Q: The target is a winged helix-turn-helix transcriptional regulator from an Allokutzneria species.

Target sequence: MTVQLGATARDSGSCGGDLGPSGCQAHRVLDLIDGKWSVDVLLALKHGPVRHGQLRRAIGGVSQKMLTQTLRDLERARLVSREVRESTVTTVEYSLAPAGHSLLALLRQMHDWAVENISRPAYTT

Starting minibinder: PPPPFSSEEDKRLLLKMIKLLFRYMKRTRAPGFKKVYEAILEYFREAGQEDIAEEIEKIYKEIQ

A model of the two together, with the target as the first chain:
């Protein structure tokens, strides 16, 4: 009689495929950044720290609730960092984490590759 | 190597990446966006993967 001891493992079925554990991690990250405004926020943070109100104005058309939710998801995905500064008033700023910078660089590379290479009908030879 | 979509999980991952790319191309106003969309769509249709092609059309339409 053997006792099942896998109590700490909780990733048994929501992912997989040929990538195994890496596929599980990729799915988690992509789900966290699946929101309508995720790319907009990442691009708006490209050039350094920004406060919530400044982000909302830079993106345009996003509600405060949606922006807050998007920032929270990106923070959980470790793509965005939230910094609290305490001076005369408490100030919160958001910036890209290193992985956020890497993701934008990847997206630009995918864009450039696609524009340069995905152009031909499959009628080759 | 095996076909790129040997499981439903790999297919879902690919569609999520395509959606992210399309949102990026839309937001940056990429001039070749429609051409990229059409080329990706044609690839999957010629590979006989109409279910994936339909999801890609849905993503593109939603983002427009």
């Amino acid at each position: 009689m053997t006792v099942q001891l896998g109590a700490t493992a909780r990733d048994s079925g929501s992912c997989g495929g040929d990538l195994g554990p890496s596929g599980c991690q990729a799915h988690r990250v992509l789900d966290l950044i699946d929101g309508k405004w995720s790319v907009d926020v990442l691009l708006a943070l490209k050039h350094g720290p920004v406060r919530h109100g400044q982000l909302r104005r830079a993106i345009g058309g996003v509600s405060q609730k949606m922006l807050t939710q998007t920032l929270r998801d990106l923070e959980r995905a470790r793509l965005v960092s939230r910094e609290v500064r305490e001076s005369t008033v408490t100030t919160v700023e958001y910036s890209l984490a290193p992985a956020g910078h890497s993701l934008l660089a990847l997206l630009r590379q995918m864009h450039d590759w696609a524009v340069e290479n995905i152009s031909r009908p499959a009628y080759t030879t | 190597p095996p076909p790129p979509f040997s499981s439903e999980e790999d297919k879902r991952l690919l569609l999520k990446m395509i959606k992210l790319l399309f949102r990026y191309m839309k937001r940056t106003r990429a001039p070749g966006f429609k051409k990229v969309y059409e080329a990706i769509l044609e690839y999957f249709r010629e590979a006989g993967q109409e279910d994936i092609a339909e999801e890609i059309e849905k993503i593109y339409k939603e983002i427009q």

A: All structures and binding effects here are computed, not measured.

Q: Do E9S and R29D push affinity up or down? The binder's Glu9 rests on target Cys15 and Gly17, its backbone hydrogen-bonding to His27; loop residue Arg29 has no steady contact.

A: Up, by prediction, so this becomes the parent. Ser9 adds hydrogen bonds to His27 and the Cys15 backbone, while Asp29 stays free. The short hydroxyl may fit better, though neither replacement is isolated.

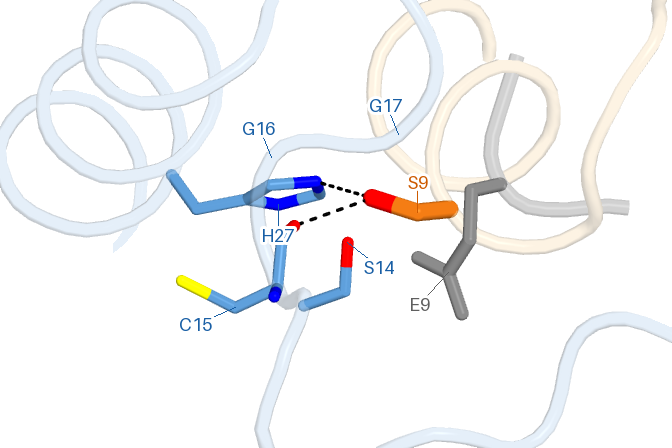
E9S beside target Cys15, Gly17 and His27, with the old side chain gray, the new orange and target residues blue. Here and below, any dashes link polar atoms that lie close in one sampled model; the text follows the consensus of the predictions, so the two can differ.

Q: Is L21F worth pursuing? Leu21, in the binder's first helix, lies against target Met110 and His111.

A: Yes, it is predicted to bind better, and it is kept. Phe21 has the same partners; its broad ring probably covers them more fully.

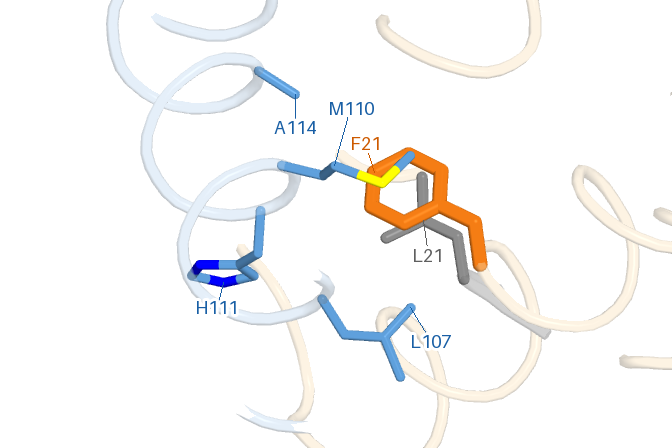
L21F with target Met110 and His111.

Q: I'm thinking about D10K with K35L. Binder Asp10 hydrogen-bonds to target Asp18's backbone despite their like charges, and Lys35 touches target Ser119. Worth it?

A: Probably not; binding is predicted to fall. Leu35 still meets Ser119, but Lys10 only grazes target Leu19, and binder Ser9 loses hydrogen bonds. Asp10's bond may matter more than the repulsion.

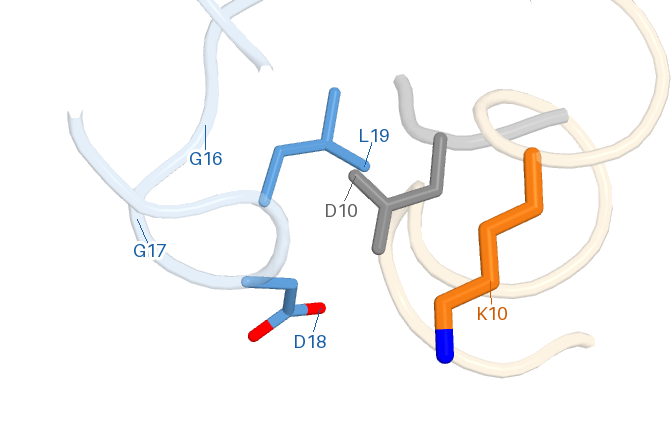
D10K near target Asp18 and Leu19.

Q: Which way does K19Y move affinity? Binder Lys19 forms a salt bridge with target Asp34.

A: Down, in the prediction. Tyr19 lies against Asp34 but cannot pair with its charge, which likely explains the loss.

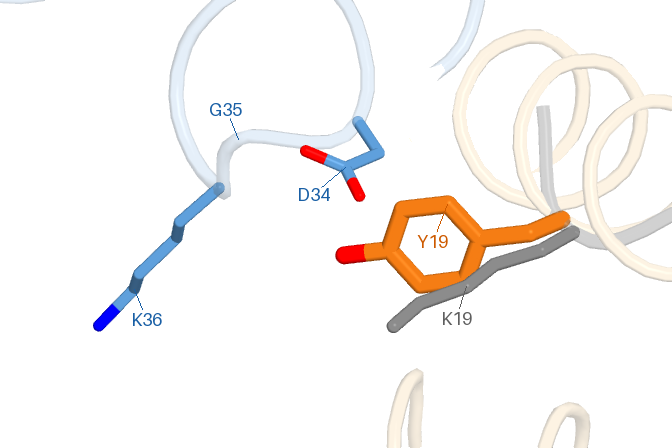
K19Y beside target Asp34.

Q: Is K19R with K35E and A47R worth pursuing? That covers the same bridge, Lys35's contact with target Ser119, and an uninvolved binder alanine.

A: Not for binding, which is predicted to stay about level. Arg19 keeps the bridge, suggesting either positive residue serves. Glu35 brushes target Ile118, and Arg47 stays clear.

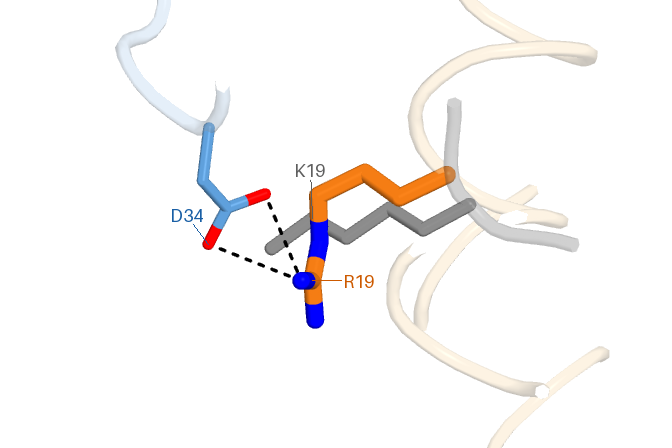
K19R with target Asp34.

Q: What about Y24Q? Binder Tyr24 nestles against target Leu107, Arg108 and His111.

A: Probably not worthwhile; a large loss is predicted. No reliable bound arrangement emerges. Smaller, polar glutamine presumably cannot replace the ring on this partly hydrophobic surface.

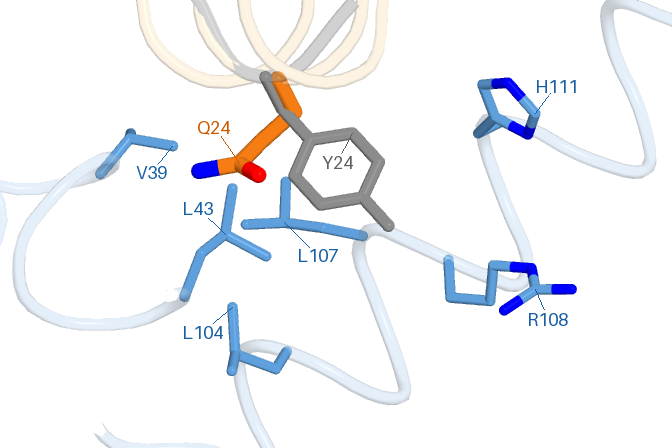
Y24Q laid onto the parent's pose, with target Leu107, Arg108 and His111.

Q: Does A39G raise or lower affinity? Ala39, in the binder's second helix, just grazes target Ile118.

A: It raises predicted affinity and is carried forward. Gly39 grazes Ile118 too, so the contacts don't explain the gain.

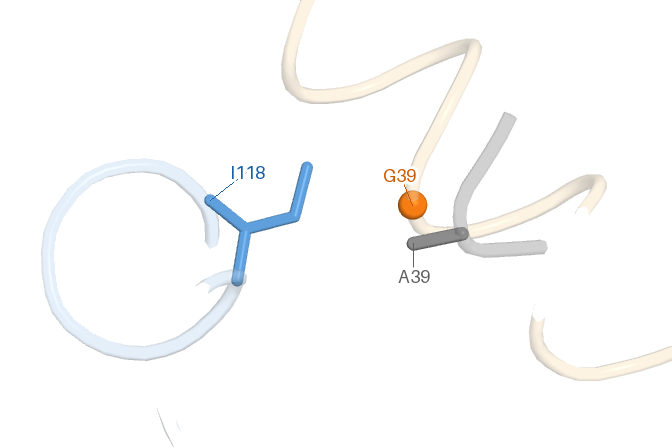
A39G near target Ile118.

Q: Is I63V worth pursuing? Ile63, in the binder's third helix, has no lasting target contact.

A: Not for binding; the prediction is essentially unchanged, and the parent stays. Val63 is likewise off the interface.

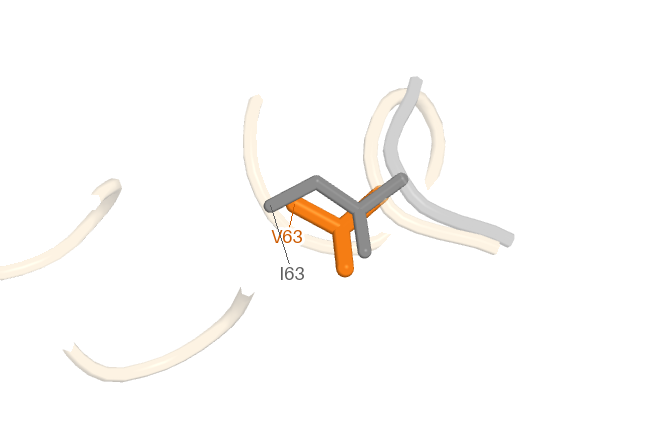
I63V, with no target residue near enough to draw.

Q: Would F5N, E8N and K16Y be worth it? Binder Phe5 and Glu8 lack steady contacts. Lys16 hydrogen-bonds to target His27, touches Leu30 and forms a salt bridge with Asp31.

A: Probably not; predicted binding drops sharply. Tyr16 hydrogen-bonds to Asp31, but the bridge and His27 bond vanish and the binder shifts. Both asparagines remain free, so losing the lysine is the likeliest cause.

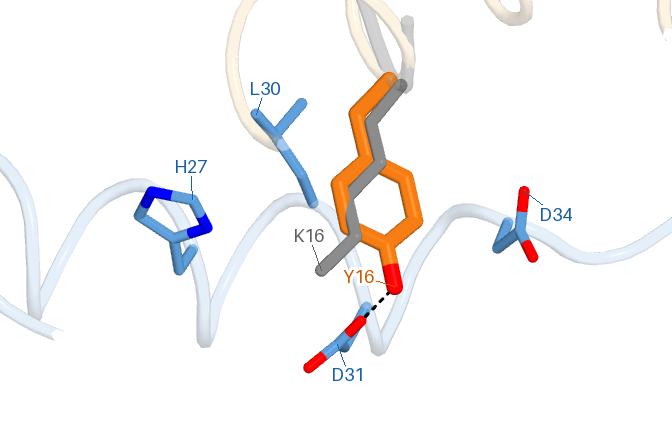
K16Y with target His27, Leu30, Asp31 and Asp34.

Q: Up or down for M17I, K35A and E42R? Binder Met17 and Lys35 lightly touch target Leu30 and Ile118, respectively; Glu42 has no steady partner.

A: Up, as modelled, making a new parent. Ile17 settles onto Leu30, Ala35 brushes target Ser119, and Arg42 skims Ile118 and Arg120. Binder Phe21 also reaches target Ala114. Snugger hydrophobic packing may help, but the credit can't be divided.

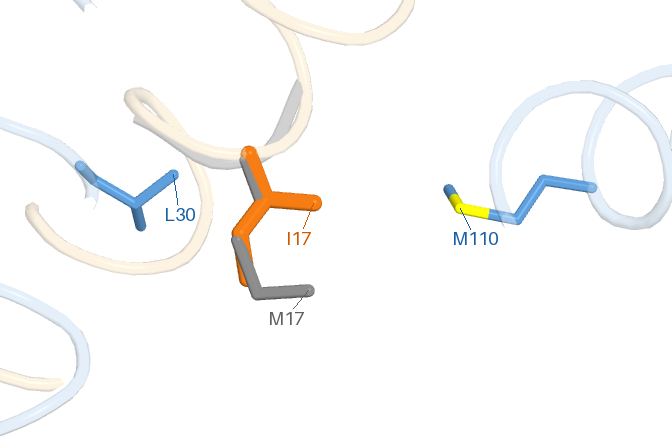
M17I with target Leu30 and Met110.

Q: Is F21L with A35R and I40L worth pursuing? Binder Phe21 now spans target Leu107, Met110, His111 and Ala114; Ala35 grazes Ser119, and Ile40 meets Ile118.

A: No, it is expected to bind worse. Leu21 loses Leu107 and Ala114, consistent with the ring's earlier advantage. Arg35 makes only glancing contacts, and Leu40 retains Ile118.

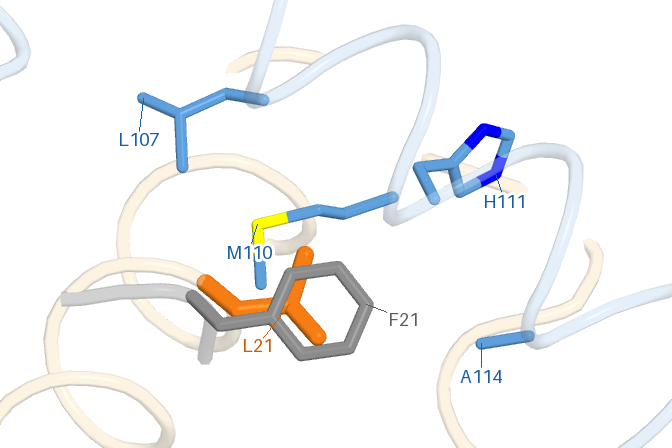
F21L with target Leu107, Met110, His111 and Ala114.

Q: I'm considering Y24F, where the binder's tyrosine sits on target Leu107 and Arg108. Worth it?

A: Not for binding; little change is expected, so tyrosine stays. Phe24 holds both partners and adds target Leu104. Given the glutamine result, the ring seems to matter and the hydroxyl hardly at all.

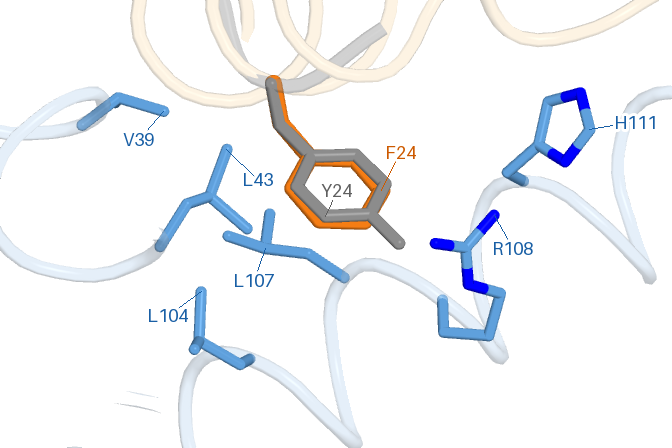
Y24F with target Leu104, Leu107 and Arg108.

Q: Where do A30P, I40L and E46A take affinity? Binder Ala30 touches target His111, Ile40 touches Ile118, and Glu46 has no steady contact.

A: Up, the prediction says, and all are kept. Leu40 stays on Ile118; Pro30 and Ala46 have no steady partners. Binder Asp29 now hydrogen-bonds to His111, and Tyr24 gains target Val39 and Leu43. Proline may reshape the adjoining loop, though it isn't tested alone.

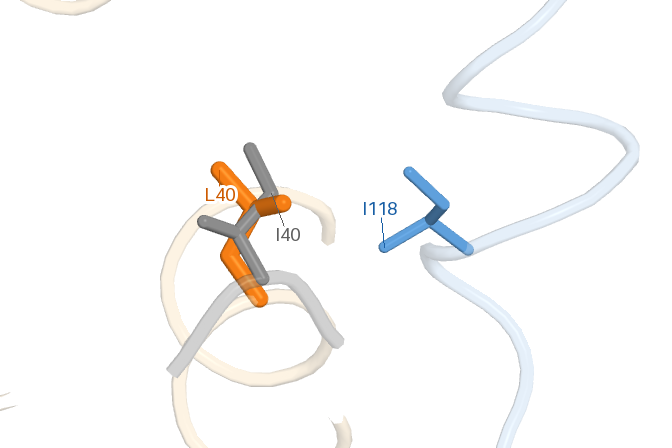
I40L beside target Ile118.

Q: Is L13T with T28I and D29Q worth pursuing? Binder Leu13 lies across target Ala26, His27 and Leu30; Thr28 meets Leu43, and Asp29 bonds to His111.

A: No, it is predicted to bind much worse. Thr13 hydrogen-bonds to His27 but abandons Ala26 and Leu30. Ile28 keeps Leu43, while Gln29 touches His111 without the bond. Lost hydrophobic cover and several lost hydrogen bonds may both contribute.

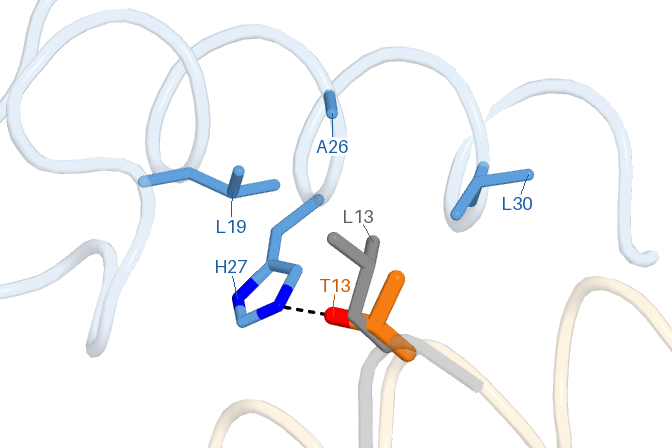
L13T with target Ala26, His27 and Leu30.

Q: How about D10N, L20N and M25A? Binder Asp10 bonds to target Asp18's backbone, Leu20 sits against Ile33 and Leu107, and Met25 against His111.

A: Probably not worthwhile; predicted binding falls steeply, with no trustworthy placement of the binder. Polar asparagine facing Ile33 and Leu107 is a plausible culprit, but the other replacements could share the blame.

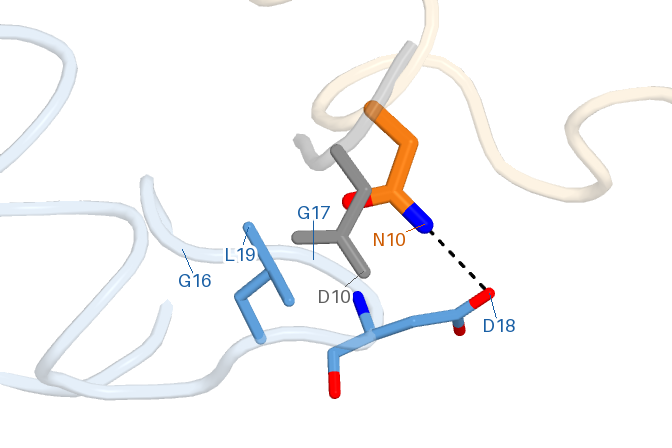
D10N near target Asp18 and Leu19.

Q: Do S9Q, K16Y and G39F move affinity up or down? Binder Ser9 bonds to target Cys15 and His27, Lys16 to His27 and Asp31, and Gly39 skims Ile118.

A: Far down, by prediction. Gln9 loses serine's bonds, Tyr16 again gives up the salt bridge, and the binder shifts. Phe39 reaches target Trp113 and Ile118, but that apparently cannot offset the disrupted polar network.

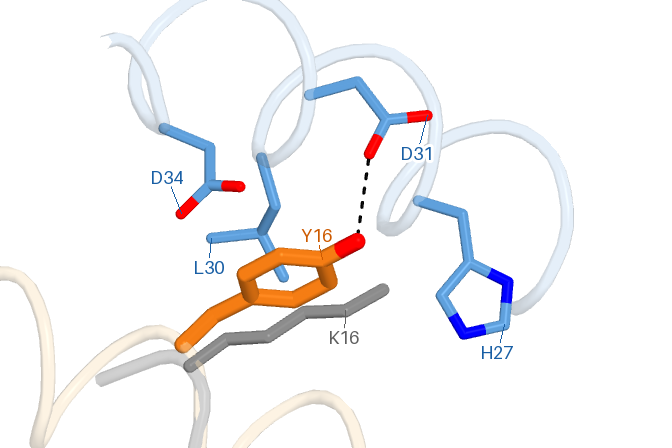
K16Y beside target His27, Leu30, Asp31 and Asp34.

Q: Is F21W with V36M worth pursuing? Binder Phe21 covers target Leu107, Met110, His111 and Ala114; Val36 touches Ala114 and Val115.

A: No, much weaker binding is predicted. Trp21 keeps the same partners, while Met36 loses Val115. Both are bulkier and meet Ala114, so crowding is possible, though the contacts don't establish it.

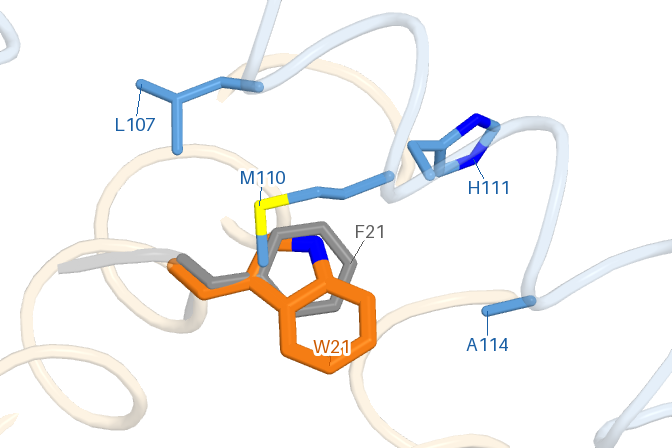
F21W with target Leu107, Met110, His111 and Ala114.

Q: Which design is best overall?

A: The parent formed by adding A30P, I40L and E46A, which also carries E9S, R29D, L21F, A39G, M17I, K35A and E42R. It is predicted to bind far better than the start, with a confidently modelled interface.

Final sequence: PPPPFSSESDKRLLLKIIKLFFRYMKRTDPPGFKAVYEGLLRYFRAAGQEDIAEEIEKIYKEIQ

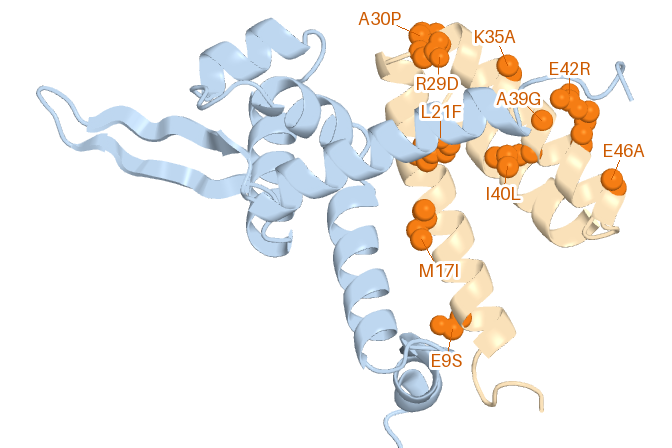
The final complex, with the target pale blue, the binder pale orange and side chains that differ from the start as orange spheres.

Q: What does this target want from a binder?

A: The predictions favor a hydrophobic face on the binder's first helix: Leu13 and Ile17 against target Leu30, Leu20 against Ile33 and Leu107, Phe21 over Met110 and His111, and tyrosine or phenylalanine at 24 against Leu107 and Arg108.

Around that face, they favor positive side chains at binder positions 16 and 19, pairing with target Asp31 and Asp34, and short hydrogen-bonding residues at 9, 10 and 29. Binder Arg27 also bridges to target Asp40, though it is never varied. On the second helix, the favored design has glycine at 39 and rests Val36 and Leu40 on target Ala114, Val115 and Ile118.

The predictions argue most directly against glutamine at binder position 24 and tyrosine at 19. Combined replacements also caution against tyrosine at 16, polar residues at 13 or 20, and extra bulk beyond Phe21 and Val36.